# Changing a nanobody against a Legionellaceae response regulator receiver

The target is a response regulator receiver from Legionellaceae: MMNELERNGRNNNSLRFLVVESSLGSRILIRSHLLELNHLVDMAWDDESVLELALMRVYDFILVDKSLNKNINCYELIERIQKNSVLNQHTPMIILTASHNEDTKAQDRATYFKKPISKKDTLQLLDFLNILKK

The starting nanobody binder, numbered sequentially along its chain: EVQLVESGGGLVQPGGSLRLSCAASGRTSGVDAMGWFRQAPGQEREFVALIRLGSGSTDYSDSAKGRFTISRDNAKNTVYLQMNSLKPEDTGVYFCAAIELRGLLKMYWGQGTQVTVSS

Folding the sequences together gives this model.
Amino acid sequence: MMNELERNGRNNNSLRFLVVESSLGSRILIRSHLLELNHLVDMAWDDESVLELALMRVYDFILVDKSLNKNINCYELIERIQKNSVLNQHTPMIILTASHNEDTKAQDRATYFKKPISKKDTLQLLDFLNILKK
Amino acid sequence: EVQLVESGGGLVQPGGSLRLSCAASGRTSGVDAMGWFRQAPGQEREFVALIRLGSGSTDYSDSAKGRFTISRDNAKNTVYLQMNSLKPEDTGVYFCAAIELRGLLKMYWGQGTQVTVSS
């Protein structure tokens, strides 16, 4: 039984996500899985929508689909969020990919996670992120 | 540019102990956490233990709790994994990881050290 302060703010295990995904179908699935697991999530689909949301709210994690629009470089977008949002300049930002890669390419040192379209993949991502956010 | 060098792996009997070491060098000022992951043949790499370099707080996987202890030395460039009561299912390659959490998440990996638990 949670007290009202925990219910009005954030639950002990509830995280707030900003997810950038251009595919409507993927946005619906990702949002549904995160909500079912008692997390807060805002969805964006391009650089303007993500910047608008990041300027208004602090997130625990920002998840950026690597395969956005071919005109949007996910690394440049992450850099723009960091430079333009005081609220999220230090927020951890994770690149999502459709393929499973255990080891990130050494070139960018980024850690890529499988896009959480299934409940199983969502649970795996959340298990890791919960460890990081404590 | 963080380089990680693991050591301390080996062959040990069930119930035995090993202490893994991970020395970090290079540009370590941006590293927020260090940890250990392991990978058995044909399996995905899995989390074992994490230590946050600012607070010193630690986390463990369910399989590691009570048996493994992550720690670091006072110089802040080396972390250890003390593994006690080892079981055959602990067999695998153990990787040290350094994690930058602020901004784009970045992970640096060592080459791994083999741990084999068998009679």

All structures and outcomes here are computed, and none has been checked by experiment.

## 1. What does isoleucine do in place of Leu101?

Leu101, in the binder's CDR3 loop, rests against the target's Leu132. The variant ranks higher and becomes the current lead. Ile101 touches both Leu132 and the target's Pro92, while the pose shifts and the binder's Leu105 loses a backbone hydrogen bond to the target's Thr111. Isoleucine's branching may suit this nonpolar spot better.

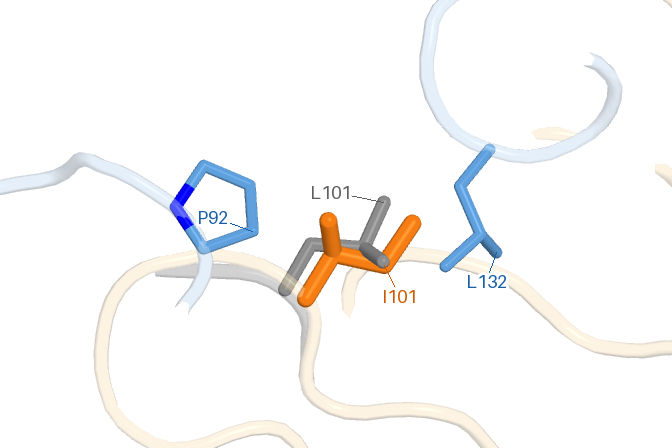
Isoleucine (orange) in place of Leu101 (gray), with the target's Pro92 and Leu132 (blue). Here and below, any dashes link polar atoms that lie close in one sampled model; the text counts only contacts that most of the models share.

## 2. How does aspartate fare in place of Ser55?

The binder's Ser55, in CDR2, has no lasting contact with the target. The variant ranks about level, so the lead stays. Asp55 forms a salt bridge with the target's Lys134, but water may compete too well for these charges for the pairing to matter.

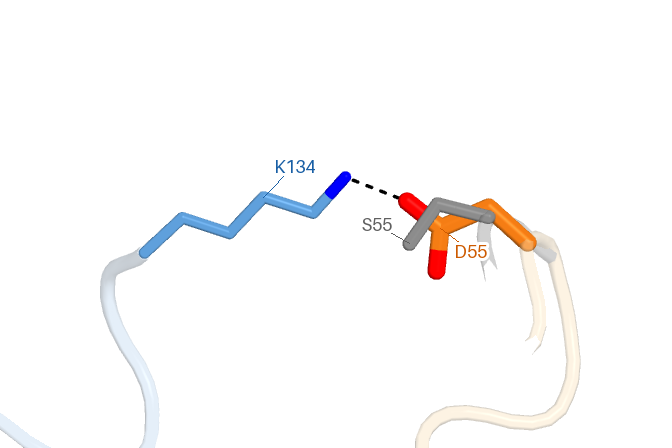
Aspartate in place of Ser55, with the target's Lys134.

## 3. What about asparagine in place of Ser57?

Ser57 in CDR2 only grazes the target's Lys134. Predicted binding is essentially unchanged, and the change is dropped. Asn57 makes no consistent contact. The pose shifts, and the binder's Arg52 moves its hydrogen bond from the target's Ile131 backbone to that of Leu132, apparently an even trade.

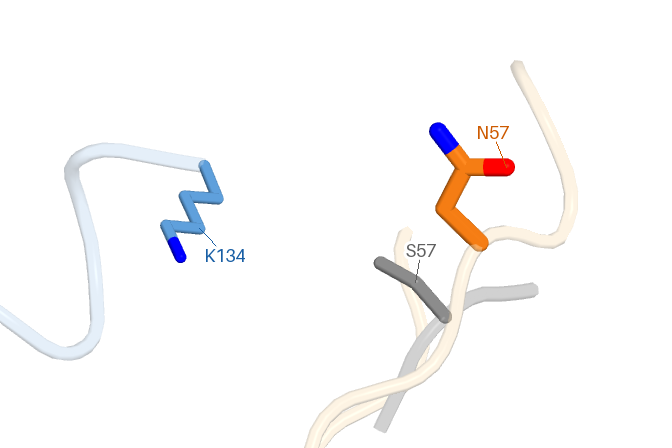
Asparagine in place of Ser57, with the target's Lys134.

## 4. What follows from phenylalanine in place of Ala33 and serine in place of Gly54?

Neither the binder's Ala33, in CDR1, nor its Gly54, in CDR2, reliably touches the target. The pair is a predicted gain, and both changes enter the lead.

Phe33 lies against the target's Leu132, while Ser54 makes no regular contact. In the shifted pose, the binder's Arg52 switches its hydrogen bond to the Leu132 backbone and leaves the target's Lys134, which the binder's Asp59 now leans on. Extra nonpolar packing is a plausible cause, but neither change is tested alone.

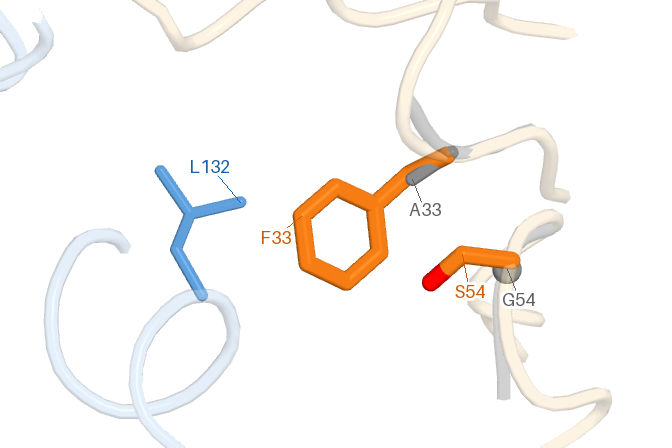
Phenylalanine in place of Ala33 and serine in place of Gly54, with the target's Leu132.

## 5. What happens with serine in place of Met107?

Met107 in CDR3 sits against the target's Thr111 and Phe128, and its backbone hydrogen-bonds to Thr111. The variant is predicted to bind more weakly and is set aside. Ser107 adds hydrogen bonds to Thr111 and the target's Arg109 backbone but does not reach Phe128. Polar contacts seem a poor substitute for methionine's long, greasy side chain.

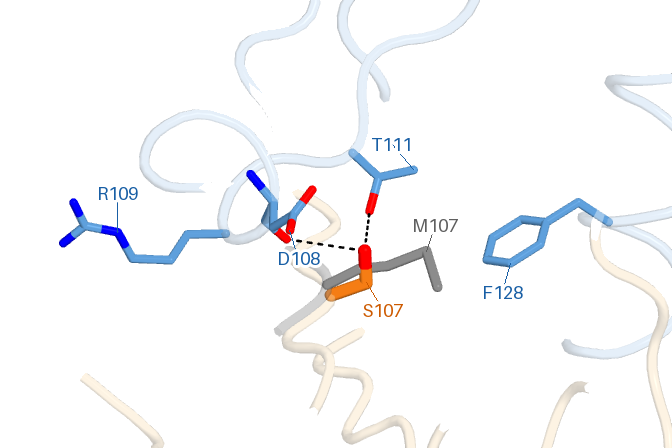
Serine in place of Met107, with the target's Asp108, Arg109, Thr111 and Phe128.

## 6. What is the effect of glutamate in place of Leu50?

Leu50 in CDR2 touches the target's Ile131. The result is a large predicted loss, so leucine stays. Glu50 still meets Ile131, probably leaving a charge poorly hydrated against a nonpolar surface. The binder's Ile101 and Leu105 also lose contact with the target's Pro92 and Phe113, respectively.

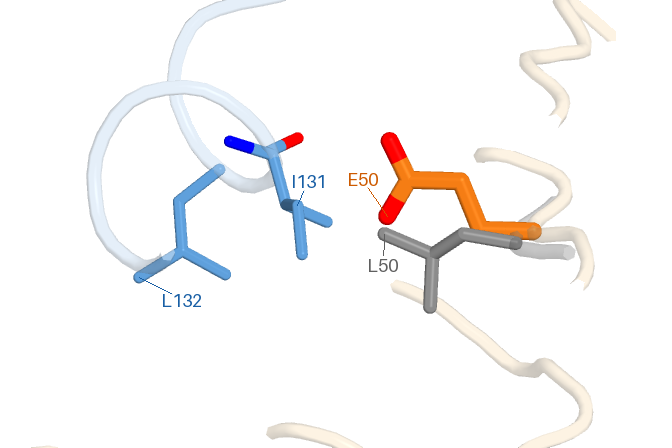
Glutamate in place of Leu50, with the target's Ile131 and Leu132.

## 7. How does leucine compare in place of Ile101?

This restores the original CDR3 residue where the lead's isoleucine touches the target's Pro92 and Leu132. The variant ranks lower, and isoleucine is kept. Leucine now touches the same residues, so the contacts do not explain the difference, though both comparisons favor isoleucine.

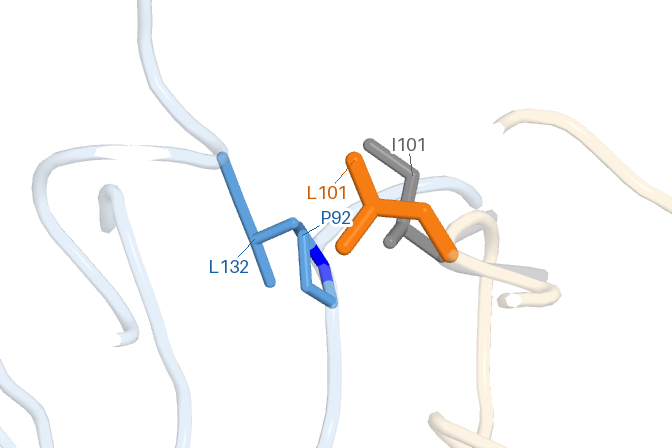
Leucine in place of Ile101, with the target's Pro92 and Leu132.

## 8. And serine in place of Leu50?

The lead still has this CDR2 leucine against the target's Ile131. The change is computed to be unfavorable, though less so than glutamate, and is discarded. Ser50 only brushes Ile131, and the binder's Leu105 again loses the target's Phe113. Together, the variants suggest that this position wants nonpolar bulk and tolerates negative charge especially poorly.

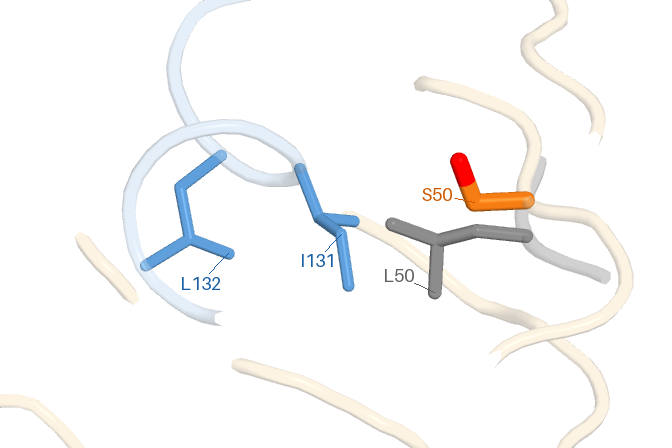
Serine in place of Leu50, with the target's Ile131 and Leu132.

## 9. What comes of alanine in place of Leu104?

Leu104 in CDR3 nestles among the target's Tyr75, Ile78 and Ile95. The change is predicted to destabilize the complex and is not kept. Ala104 makes only glancing contacts, probably leaving this hydrophobic patch underfilled. Nearby, the binder's Arg102 leaves the target's His90, and its Gly103 loses a backbone hydrogen bond to the target's Thr91.

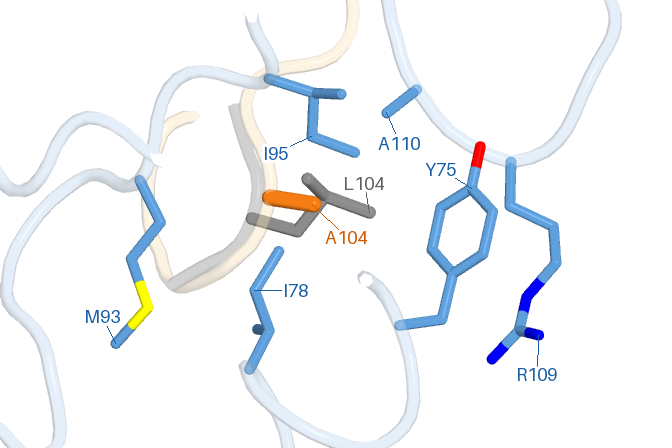
Alanine in place of Leu104, with the target's Tyr75, Ile78, Met93, Ile95, Arg109 and Ala110.

## 10. What does alanine do in place of Gly103?

Gly103 in CDR3 forms backbone hydrogen bonds with the target's Thr91 and Met93. The variant ranks lower, leaving the lead unchanged. Ala103 keeps the Met93 bond but not the Thr91 bond, and the binder loses contact with the target's His90 and Phe113. Even a methyl group may crowd the loop or restrict a shape that glycine allows.

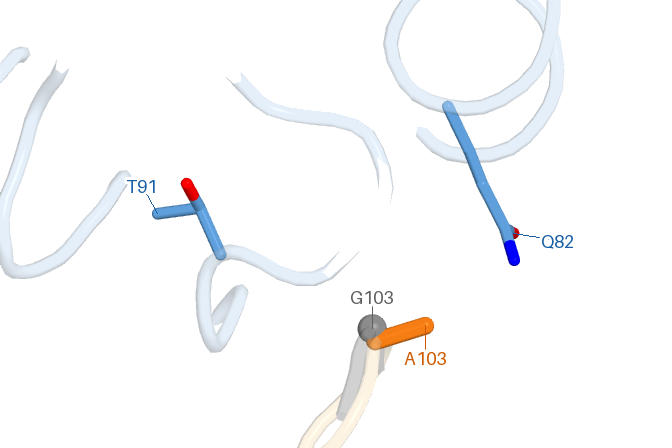
Alanine in place of Gly103, with the target's Gln82 and Thr91.

## 11. What about leucine in place of Phe33 and isoleucine in place of Gly103?

Phe33 in CDR1 touches the target's Leu132, while Gly103 in CDR3 bonds to the backbone of the target's Thr91 and Met93. The variant is predicted to bind far more weakly, and neither change is kept. No reliable pose emerges. Crowding at position 103 would fit the alanine result, but the change at 33 may contribute too.

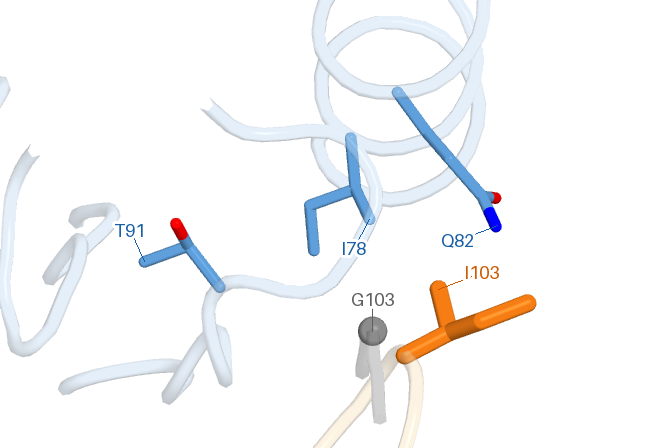
Isoleucine in place of Gly103, with the target's Ile78, Gln82 and Thr91.

## 12. How does aspartate fare in place of Leu105?

Leu105 in CDR3 lies against the target's Ile94, Thr111 and Phe113, with a backbone hydrogen bond to Met93. This change is computed to be highly unfavorable, so the lead stands. The variant's placement is too uncertain to assign contacts. Burying a short, charged side chain on this largely nonpolar surface is probably costly.

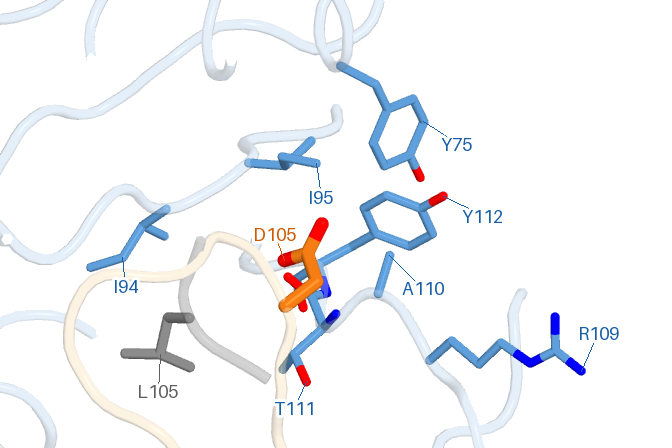
Aspartate in place of Leu105, overlaid on the lead's pose, with the target's Tyr75, Ile94, Ile95 and Arg109 through Tyr112.

## 13. What happens with glutamate in place of Leu104 and proline in place of Lys106?

In CDR3, Leu104 contacts the target's Tyr75, Ile78 and Ile95, while Lys106 skims its Arg109 and Thr111. The variant ranks far lower and is dropped. It has no trustworthy pose. Glutamate could put charge into a hydrophobic patch, and proline could distort the loop's backbone, but their effects cannot be separated.

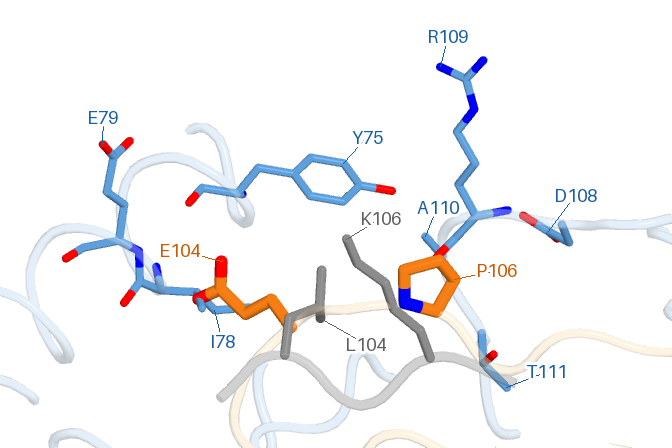
Glutamate in place of Leu104 and proline in place of Lys106, overlaid on the lead's pose, with the target's Tyr75, Ile78, Glu79 and Asp108 through Thr111.

## 14. What is the effect of valine in place of Asp59?

Asp59 in CDR2 rests against the target's Lys134 and forms a salt bridge with it. The variant is predicted to bind more tightly and becomes the current lead. Val59 touches both Lys134 and the target's Ile131, while the binder's Leu50 loses its Ile131 contact. Nonpolar packing here appears to outweigh the salt bridge.

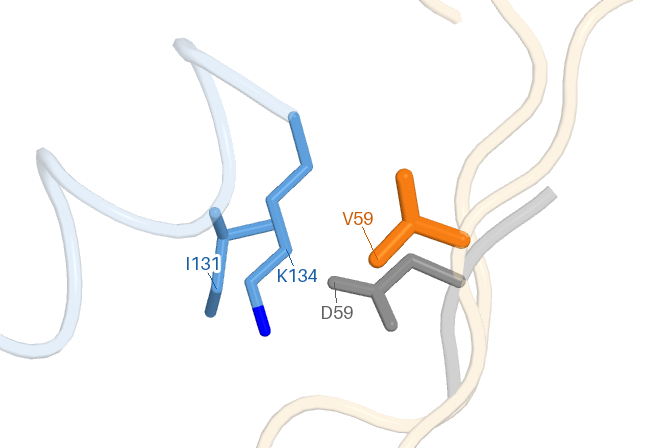
Valine in place of Asp59, with the target's Ile131 and Lys134.

## 15. What does tryptophan do in place of Leu53?

Leu53 in CDR2 makes no sustained target contact. The change is computed to be about neutral and is not adopted. The binder's Leu50 regains the target's Ile131, but Trp53 itself finds no steady partner, so its bulk probably adds little.

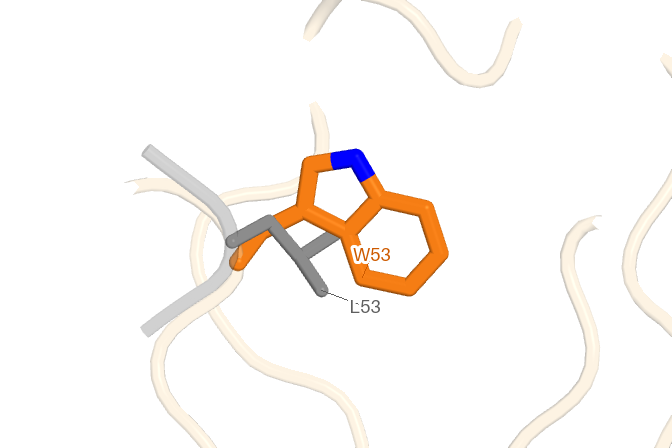
Tryptophan in place of Leu53, with no target residue near enough to draw.

## 16. What about isoleucine in place of Val31?

Val31 in CDR1 also lies clear of the target. The variant ranks much the same, and valine stays. Ile31 is no better connected, which likely explains the unchanged prediction.

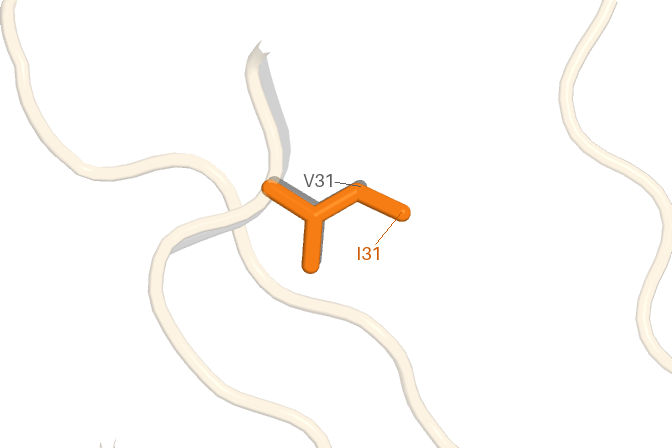
Isoleucine in place of Val31, with no target residue near enough to draw.

## Which design ranks highest, and what does this target want?

The best design is variant 14, carrying Phe33, Ser54, Val59 and Ile101. It shows a large predicted gain over the start, with a confidently modelled interface.

Its sequence is: EVQLVESGGGLVQPGGSLRLSCAASGRTSGVDFMGWFRQAPGQEREFVALIRLSSGSTVYSDSAKGRFTISRDNAKNTVYLQMNSLKPEDTGVYFCAAIEIRGLLKMYWGQGTQVTVSS

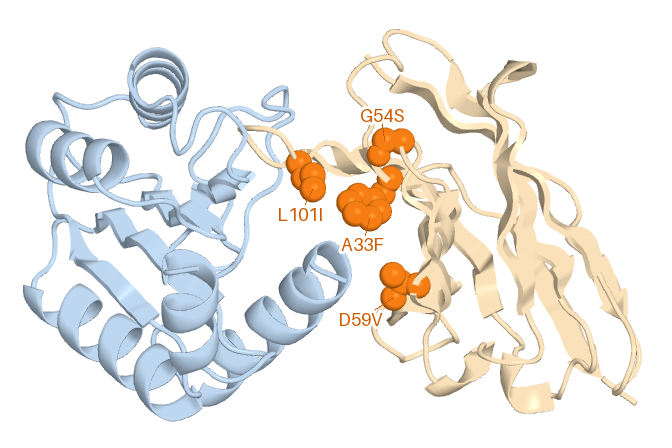
The final complex, with the target pale blue, the binder pale orange and the changed side chains as orange spheres.

The predictions favor a CDR3 held to the target's Met93 and Thr111 by backbone hydrogen bonds and anchored by sizeable nonpolar side chains. The binder's Leu104 covers the target's Tyr75, Ile78 and Ile95, its Leu105 meets Ile94 and Thr111, and its Met107 reaches Phe128. Glycine is preferred at binder position 103.

They also favor nonpolar cover for the target's Ile131 and Leu132. The binder's Phe47 and Val59 meet Ile131, with leucine best kept at 50, while its Phe33, Ile99 and Ile101 meet Leu132.

The modelled results argue against negative charge at binder positions 50 and 105, small side chains at 50, 104 and 107, and added bulk at 103. Salt bridges to the target's Lys134 and larger side chains away from the interface offer little predicted benefit.